# Antibody Fv variants against a VbhA antitoxin domain

The target was an antitoxin VbhA domain-containing protein from Mycobacteriales.

Target sequence: MPGFVVEFNRRTRERRVREFDDPGDAMRMRLQLESERVDGDIEIAALTSKSLETLQRTHSRYFTGKELTAI

Starting Fv, numbered sequentially along each chain: VH: QVQLVQSGAEVKKPGASVKVSCKASGYNIAYHHTNWMRQAPGQGLEWMGWIFAKVGLTKYADKFQGRVTFTLDTSISTAYMELSRLRSDDTAVYYCARYNFADRYFVYWGQGTLVTVSS VL: DVVMTQSPLSLPVTLGQPASISCRSSQSLLHSSGYTYLHWYLQKPGQSPQLLIYKVSNRASGVPDRFSGSGSGTDFTLKISRVEAEDVGVYYCMQASVSPITFGQGTKLEIK

Modelled complex:
């Protein structure tokens, strides 16, 4: 079952989603991103879901804005 | 700025062990996968595994399972690779590198450490 | 393990001429995310590997536009439009789509 890391900006509603074959990798990426985070508006979540489509349904609040294309 | 500096060259006899150090600067080494690769003379690069020290986790390539140990001392920002029961075909340059999770590549590499195993 | 096969293994090139290096994988490198984690490195004499191209066709920071990458699935190509003296070294492809990470055997580029 894949893992996902969601970076979500609470102010702008922009997000970046990354998929991992191993949910353990998603958790480790979350730890790395949290250690480097300087913007308090950025929420970081590590999630397990069978697909991105399922994640969009179960965690819809992360998907109300745009996917970040750069940064 | 991100930099990885490795310990100096080693000459070992078969059956011995070697411990190579990799000192990181410019980032918190505990929150990154520090990977180890080696390059035997006349051969290409070979991935050996990684350590992610914040959660005390290691992964070793099957070929090295049981002979290699990765450790890390966060207080001095230094990763270590120890290879035991050395054989002549372990002669290689050993590299540490920082893994980029997003794109799955290595940009920051140590300078390499030559380990020569000879009788 | 995914086997990465490079061709040619030795590539003598006249200065200013184009060069092309092939990398073939034993299975598709298309990841379920839709990305292909196929990268190219240059190891100049006496140096550590440096990233040239990531995810098939993206140039790493500071890499001249005379370097380009292409391909999909199992077949990938690195091209240098005009070889310069500083391009001498060994070129490696690397895949990270399928665990474990594996490298090609290298292509030594020399100026003839």

All structures and binding outcomes here were predicted, and none was measured.

## Heavy-chain loops at the target helix and nearby strand

The first mutant carried H:R104→F in CDR-H3 (H: and L: mark the binder's heavy and light chains; target residues have no prefix). The arginine had only grazed E19 and D21. According to the prediction, the replacement made the binder worse at holding the target than the parent, meaning the best design so far. No reliable pose emerged, but a positive charge may have been useful beside those two acids.

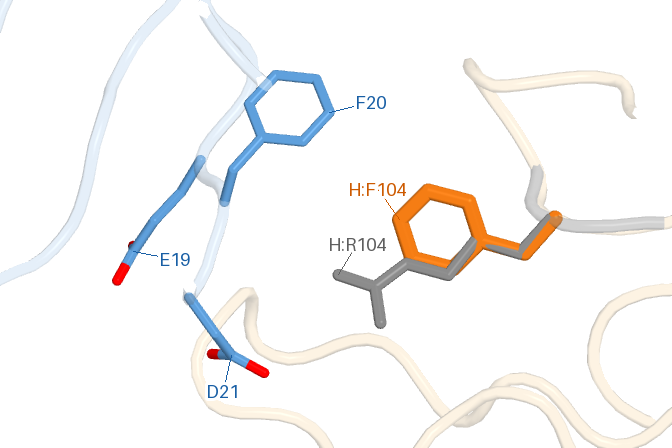
H:R104→F overlaid on the parent's pose, with the old side chain gray, the new one orange and target E19, F20 and D21 blue. Each close-up shows one of several predicted models, with close polar atoms joined by dashes; only those that persist from model to model count as bonds in the text.

H:F52→P replaced a CDR-H2 ring that had rested against R28 and L31 on the target helix. For this mutant, predicted association was disfavored relative to the parent. Its placement was uncertain. Proline offers less surface and restricts the backbone, and either could have mattered.

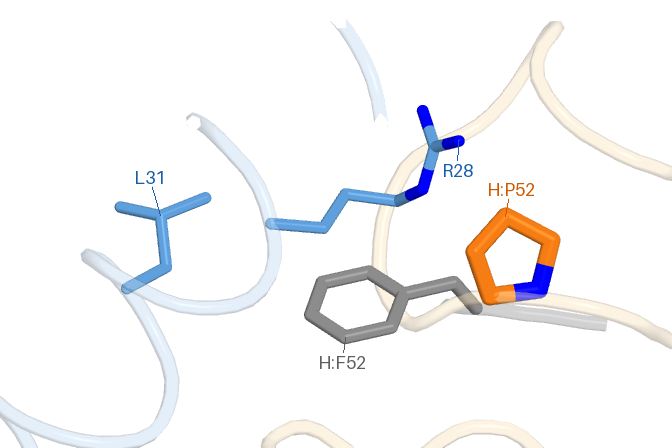
H:F52→P overlaid on the parent's pose beside target R28 and L31.

H:F101→Y added a hydroxyl to a CDR-H3 ring nestled among F20, D25, R28 and M29. As a result, predicted affinity was lost. No dependable pose was found, though the site may have had little room for a longer ring with a polar tip.

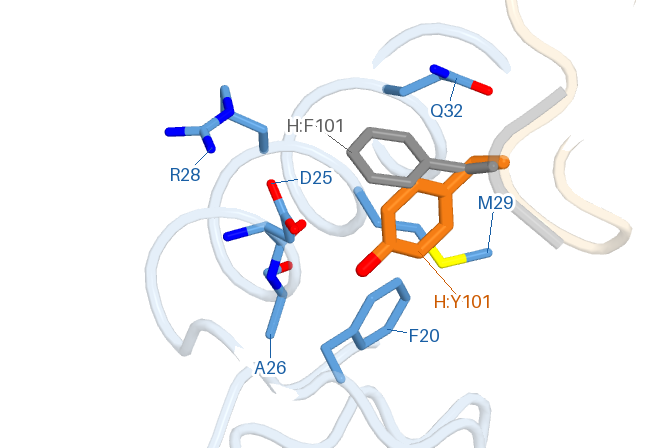
H:F101→Y overlaid on the parent's pose among target F20, D25, R28 and M29.

H:Y31→H + H:W50→D changed two aromatics. The CDR-H1 tyrosine had touched L31, Q32 and S35, with a backbone hydrogen bond to Q32, and the CDR-H2 tryptophan had lain against R28. The pair was expected to lower affinity. The mutant could not be placed reliably; lost aromatic surface was a plausible cause.

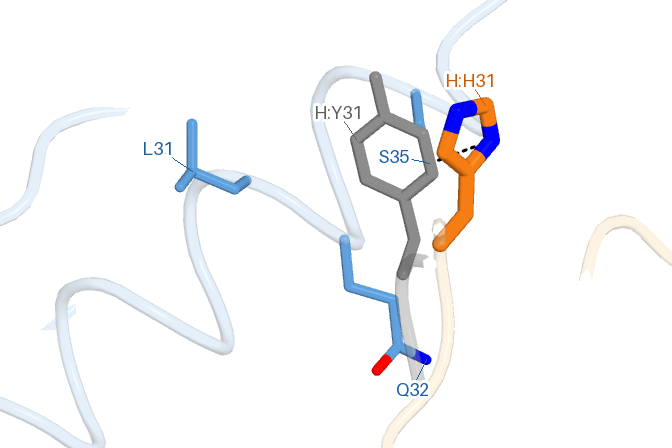
H:Y31→H beside target L31, Q32 and S35.

In H:V55→L + H:F101→M, the CDR-H2 valine had touched R28, and the phenylalanine F20, D25, R28 and M29. The pair strengthened modelled binding, and this mutant became the parent. H:L55 reached both R28 and L31, and H:M101 lay against R28, M29 and Q32, while H:Y31 lost its backbone hydrogen bond. A longer leucine and a flexible methionine may have fitted the helix better, but neither was tested alone.

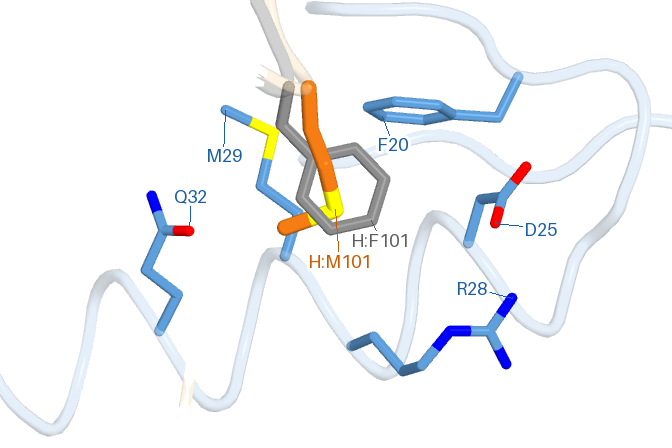
H:F101→M among target F20, D25, R28, M29 and Q32.

## Around target R28 and the adjoining light chain

L:I101→L altered a CDR-L3 residue with no lasting target contact. According to the prediction, the binder was no better or worse at holding the target, and the parent was kept. Leucine made no steady contact either, which probably explained the tie, although H:W50 gained contact with R28 and L:S32 a hydrogen bond to E19.

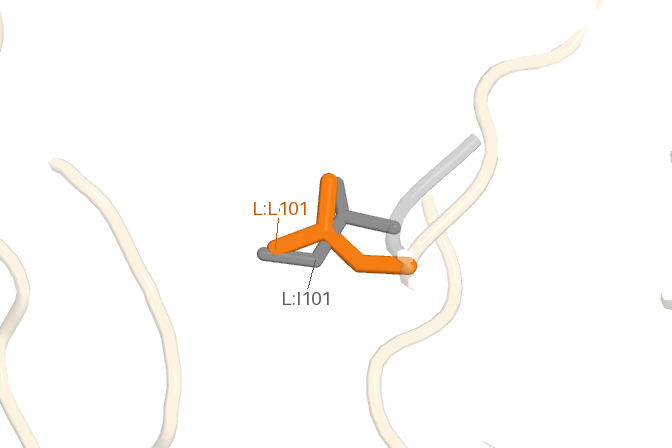
L:I101→L, with no target residue near enough to be drawn.

H:Y31→N + H:M101→Y replaced the tyrosine lying along L31, Q32 and S35 and the methionine against R28, M29 and Q32. Computed association was strongly disfavored relative to the parent. No trustworthy pose resulted. Asparagine presumably covered less of the helix, while the rigid tyrosine may have fitted poorly at H:101.

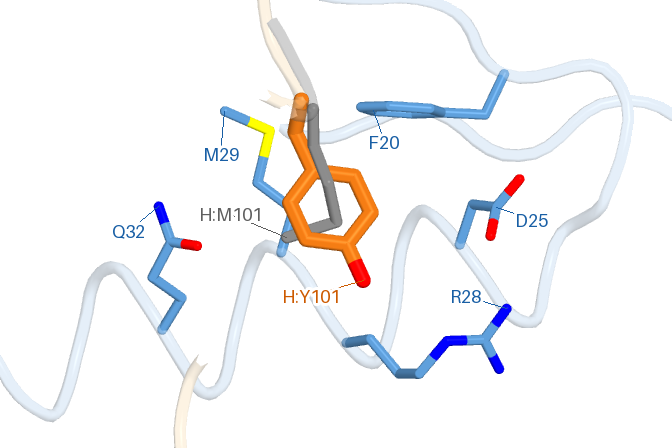
H:M101→Y overlaid on the parent's pose near target R28, M29 and Q32.

H:H33→K + H:M101→V + H:R104→H spanned CDR-H1 and CDR-H3. H:H33 had touched and hydrogen-bonded to R28, H:M101 had met R28, M29 and Q32, and H:R104 had brushed E19 and D21. As a result of these replacements, much predicted affinity was lost. The pose was unresolved. Lysine might have repelled R28 and valine might have been too short, but their effects could not be separated.

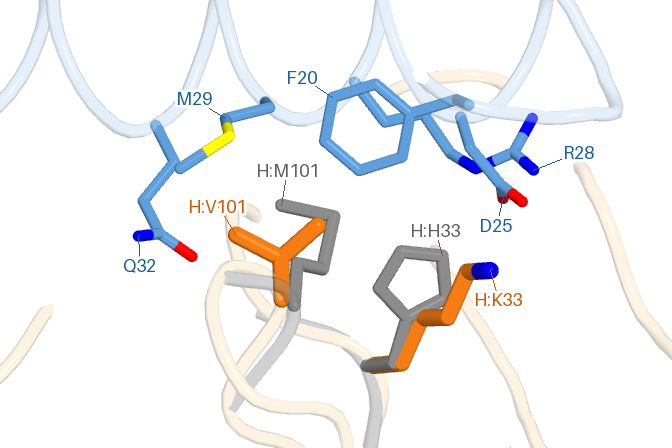
H:M101→V and H:H33→K overlaid on the parent's pose near target D25, R28, M29 and Q32.

H:H33→E changed only the histidine that had leaned on R28 and hydrogen-bonded to it. The replacement was expected to raise affinity and was carried forward. Glutamate formed a salt bridge with R28, so charge pairing was the likely reason. H:W50 gained contact with R28, and L:S32 and L:S33 with E19, while H:L55 and H:L57 lost their packing against R28, and L:H31 against D21.

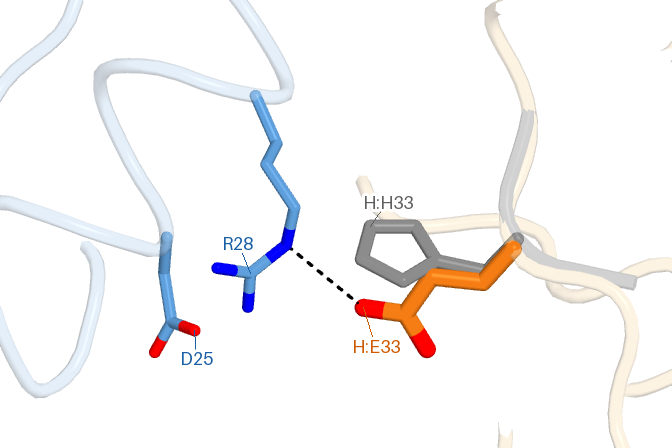
H:H33→E beside target D25 and R28.

In H:H32→Y + H:R104→Q + L:A96→R, the CDR-H1 histidine had touched Q32, the arginine by now formed a salt bridge with D21, and the CDR-L3 alanine had no regular partner. Predicted binding stayed about as it was, and the parent was retained. H:Y32 met Q32 and hydrogen-bonded to E36, L:R96 paired with D25, and H:M101 gained a backbone hydrogen bond to Q32, but H:Q104 only skimmed F20. The gains may have offset the lost D21 bridge.

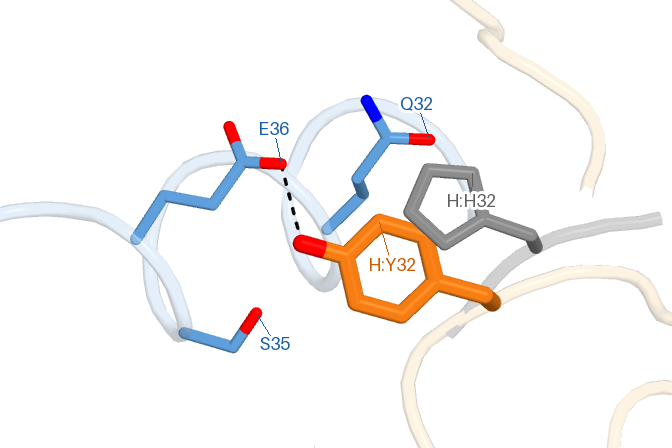
H:H32→Y beside target Q32, S35 and E36.

H:W50→A + H:L55→K replaced CDR-H2 residues that had covered R28 and L31, respectively. According to the prediction, the binder became far worse at holding the target. No convincing pose was obtained. Alanine probably left R28 less enclosed, and lysine would have put a charge beside hydrophobic L31.

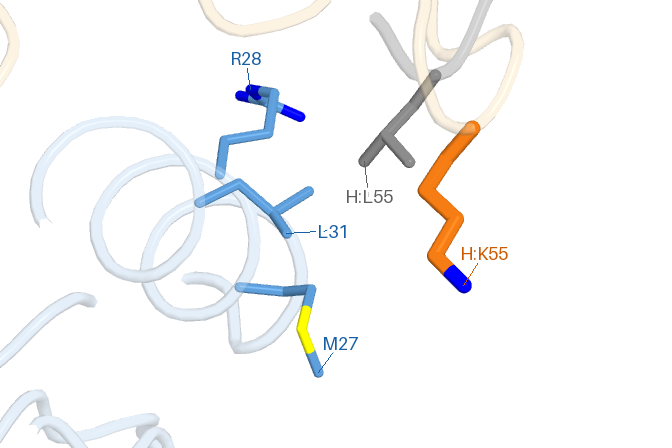
H:L55→K beside target M27, R28 and L31.

H:F52→W + H:R104→Y enlarged the ring against R28 and L31 and removed the arginine paired with D21. For this mutant, modelled association was heavily disfavored relative to the parent. With no reliable pose, crowding at the helix and the loss of a charge pair remained only possible explanations.

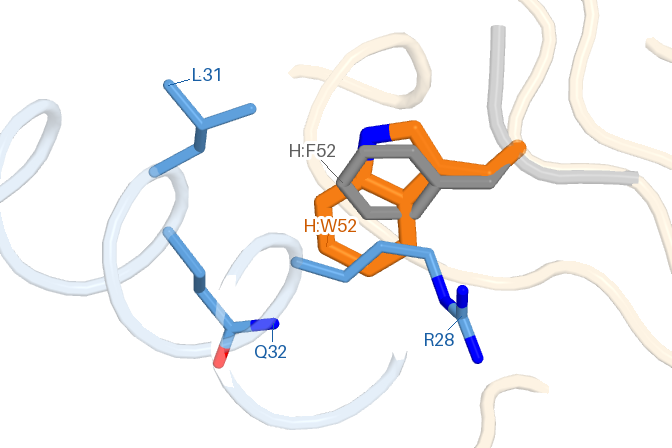
H:F52→W overlaid on the parent's pose beside target R28, L31 and Q32.

H:M101→Y, now on its own, replaced the methionine touching R28, M29 and Q32. As a result, a great deal of predicted affinity was lost. Tyrosine met F20, D25, R28 and M29, as the starting phenylalanine had, but the salt bridge from H:E33 to R28 disappeared. The ring may have disturbed that pairing, outweighing new contacts from H:H32 to Q32 and L:H31 to D21.

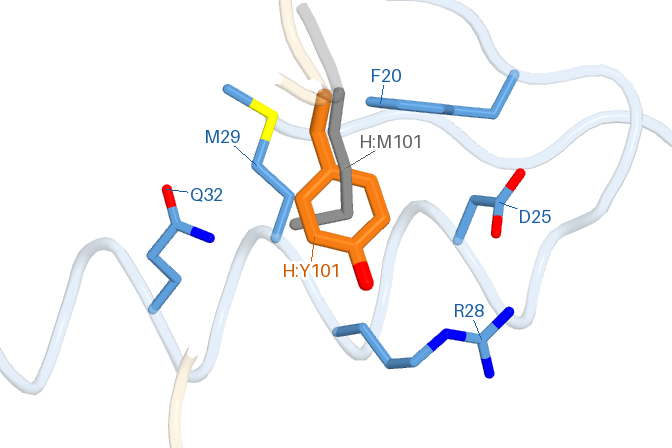
H:M101→Y among target F20, D25, R28, M29 and Q32.

## CDR-H3 and CDR-L1 along the target strand

In H:Y31→F + H:A102→W, the tyrosine had touched L31 and S35, with a backbone hydrogen bond to Q32, and the CDR-H3 alanine had touched only R18. The pair was expected to raise affinity, and this mutant became the parent. H:F31 kept those contacts and also rested on Q32, to which H:H32 gained a hydrogen bond. H:W102 spread over V5, R16, R18, F20 and M29, with a backbone hydrogen bond to R18. That wider coverage may have helped, though neither replacement was isolated.

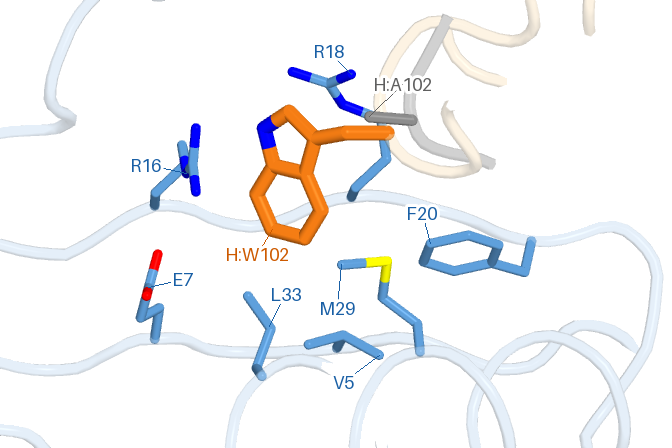
H:A102→W among target V5, R16, R18, F20 and M29.

H:R104→I put a branched hydrocarbon in place of the arginine bridging to D21. It greatly weakened modelled binding. Isoleucine lay against R18 instead. H:W102 reached E7, V17 and L33, but H:F31 let go of Q32 and H:M101 of R28. Losing the polar side chain may have shifted the binder's grip away from these helix residues.

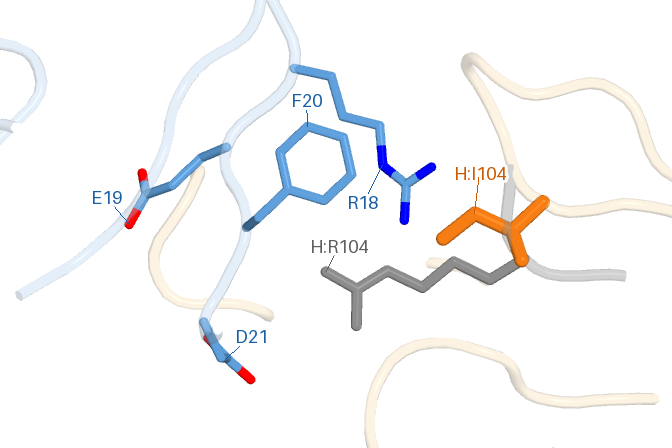
H:R104→I beside target R18, E19, F20 and D21.

H:H32→F + H:W102→V + L:S33→D replaced the histidine hydrogen-bonded to Q32 and E36, the tryptophan covering the patch around R18 and F20, and a CDR-L1 serine against E19. According to the prediction, this mutant held the target far less well. H:F32 touched Q32 and E36 without hydrogen bonds, H:V102 reached only M29 and L33, and L:D33 scarcely met R18 and E19. H:M101 traded F20 for Q32, which H:F31 released. Lost hydrogen bonds, reduced coverage and an acid beside E19 could each have contributed.

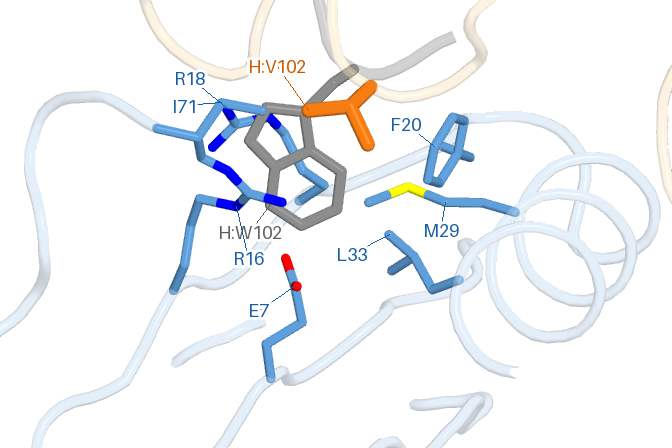
H:W102→V near target R18, F20, M29 and L33.

H:W102→A + H:D103→T + L:Y35→L changed three neighbors of R18: the broadly packed tryptophan, a CDR-H3 aspartate salt-bridged to it, and a CDR-L1 tyrosine resting on it. Predicted association was favored over the parent, and all three replacements were kept. H:A102 retained M29 and the backbone hydrogen bond to R18, while H:T103 reached I71 and L:L35 reached A70. H:N100 and the H:M101 backbone contact supplied hydrogen bonds to Q32 as H:F31 and H:H32 lost theirs, and H:R104 bonded to the backbone of E19. Less bulk may have let the loops settle against the target's C-terminal end, an effect that could not be assigned to any one replacement.

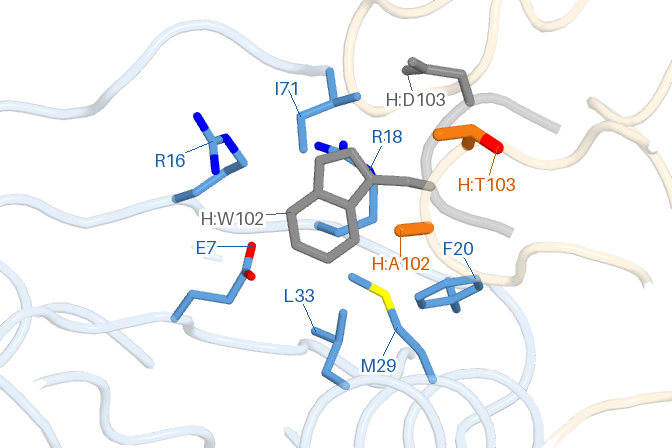
H:W102→A and H:D103→T near target R18, F20, M29 and I71.

## The whole interface

That mutant was the best overall, with a confidently modelled interface and far better predicted binding than the start. It carried H:Y31→F + H:H33→E + H:V55→L + H:F101→M + H:D103→T + L:Y35→L.

Final Fv: VH: QVQLVQSGAEVKKPGASVKVSCKASGYNIAFHETNWMRQAPGQGLEWMGWIFAKLGLTKYADKFQGRVTFTLDTSISTAYMELSRLRSDDTAVYYCARYNMATRYFVYWGQGTLVTVSS VL: DVVMTQSPLSLPVTLGQPASISCRSSQSLLHSSGLTYLHWYLQKPGQSPQLLIYKVSNRASGVPDRFSGSGSGTDFTLKISRVEAEDVGVYYCMQASVSPITFGQGTKLEIK

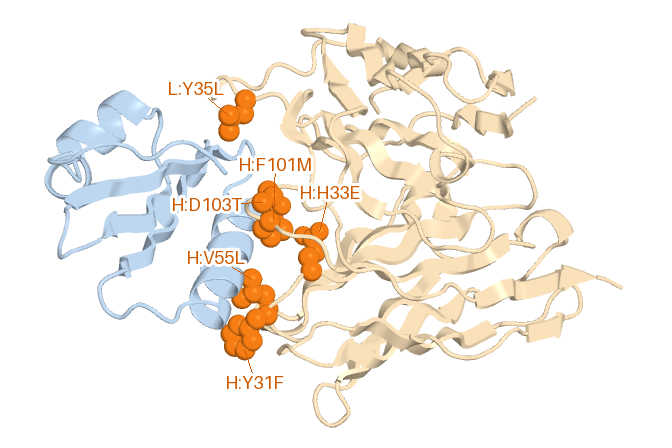
The final complex, with the target pale blue, the binder pale orange and side chains that differ from the start as orange spheres.

The predictions favored a binder that surrounded target R28 with an acid at H:33, aromatics at H:50 and H:52, and a flexible methionine at H:101. Farther along the helix, they favored hydrophobic cover for L31 from H:F31, H:F52 and H:L55, and polar partners for Q32 and E36, such as H:N100 and H:H32.

Along the strand, they favored arginine at H:104, with L:S32 and L:H31 hydrogen-bonding to E19 and neighboring D21. Size at H:102 depended on context: tryptophan and alanine each appeared in an improved mutant, both with a backbone hydrogen bond to R18. With alanine there, H:T103, L:L35 and L:K55 engaged the A70 and I71 tail.

The clearest things to avoid, each disfavored as a single replacement, were tyrosine at H:101, proline at H:52, and phenylalanine or isoleucine at H:104. Lysine at H:33 or H:55, small residues at H:50 and smaller polar residues at H:31 also fared poorly in the predictions, but were tried only alongside other replacements.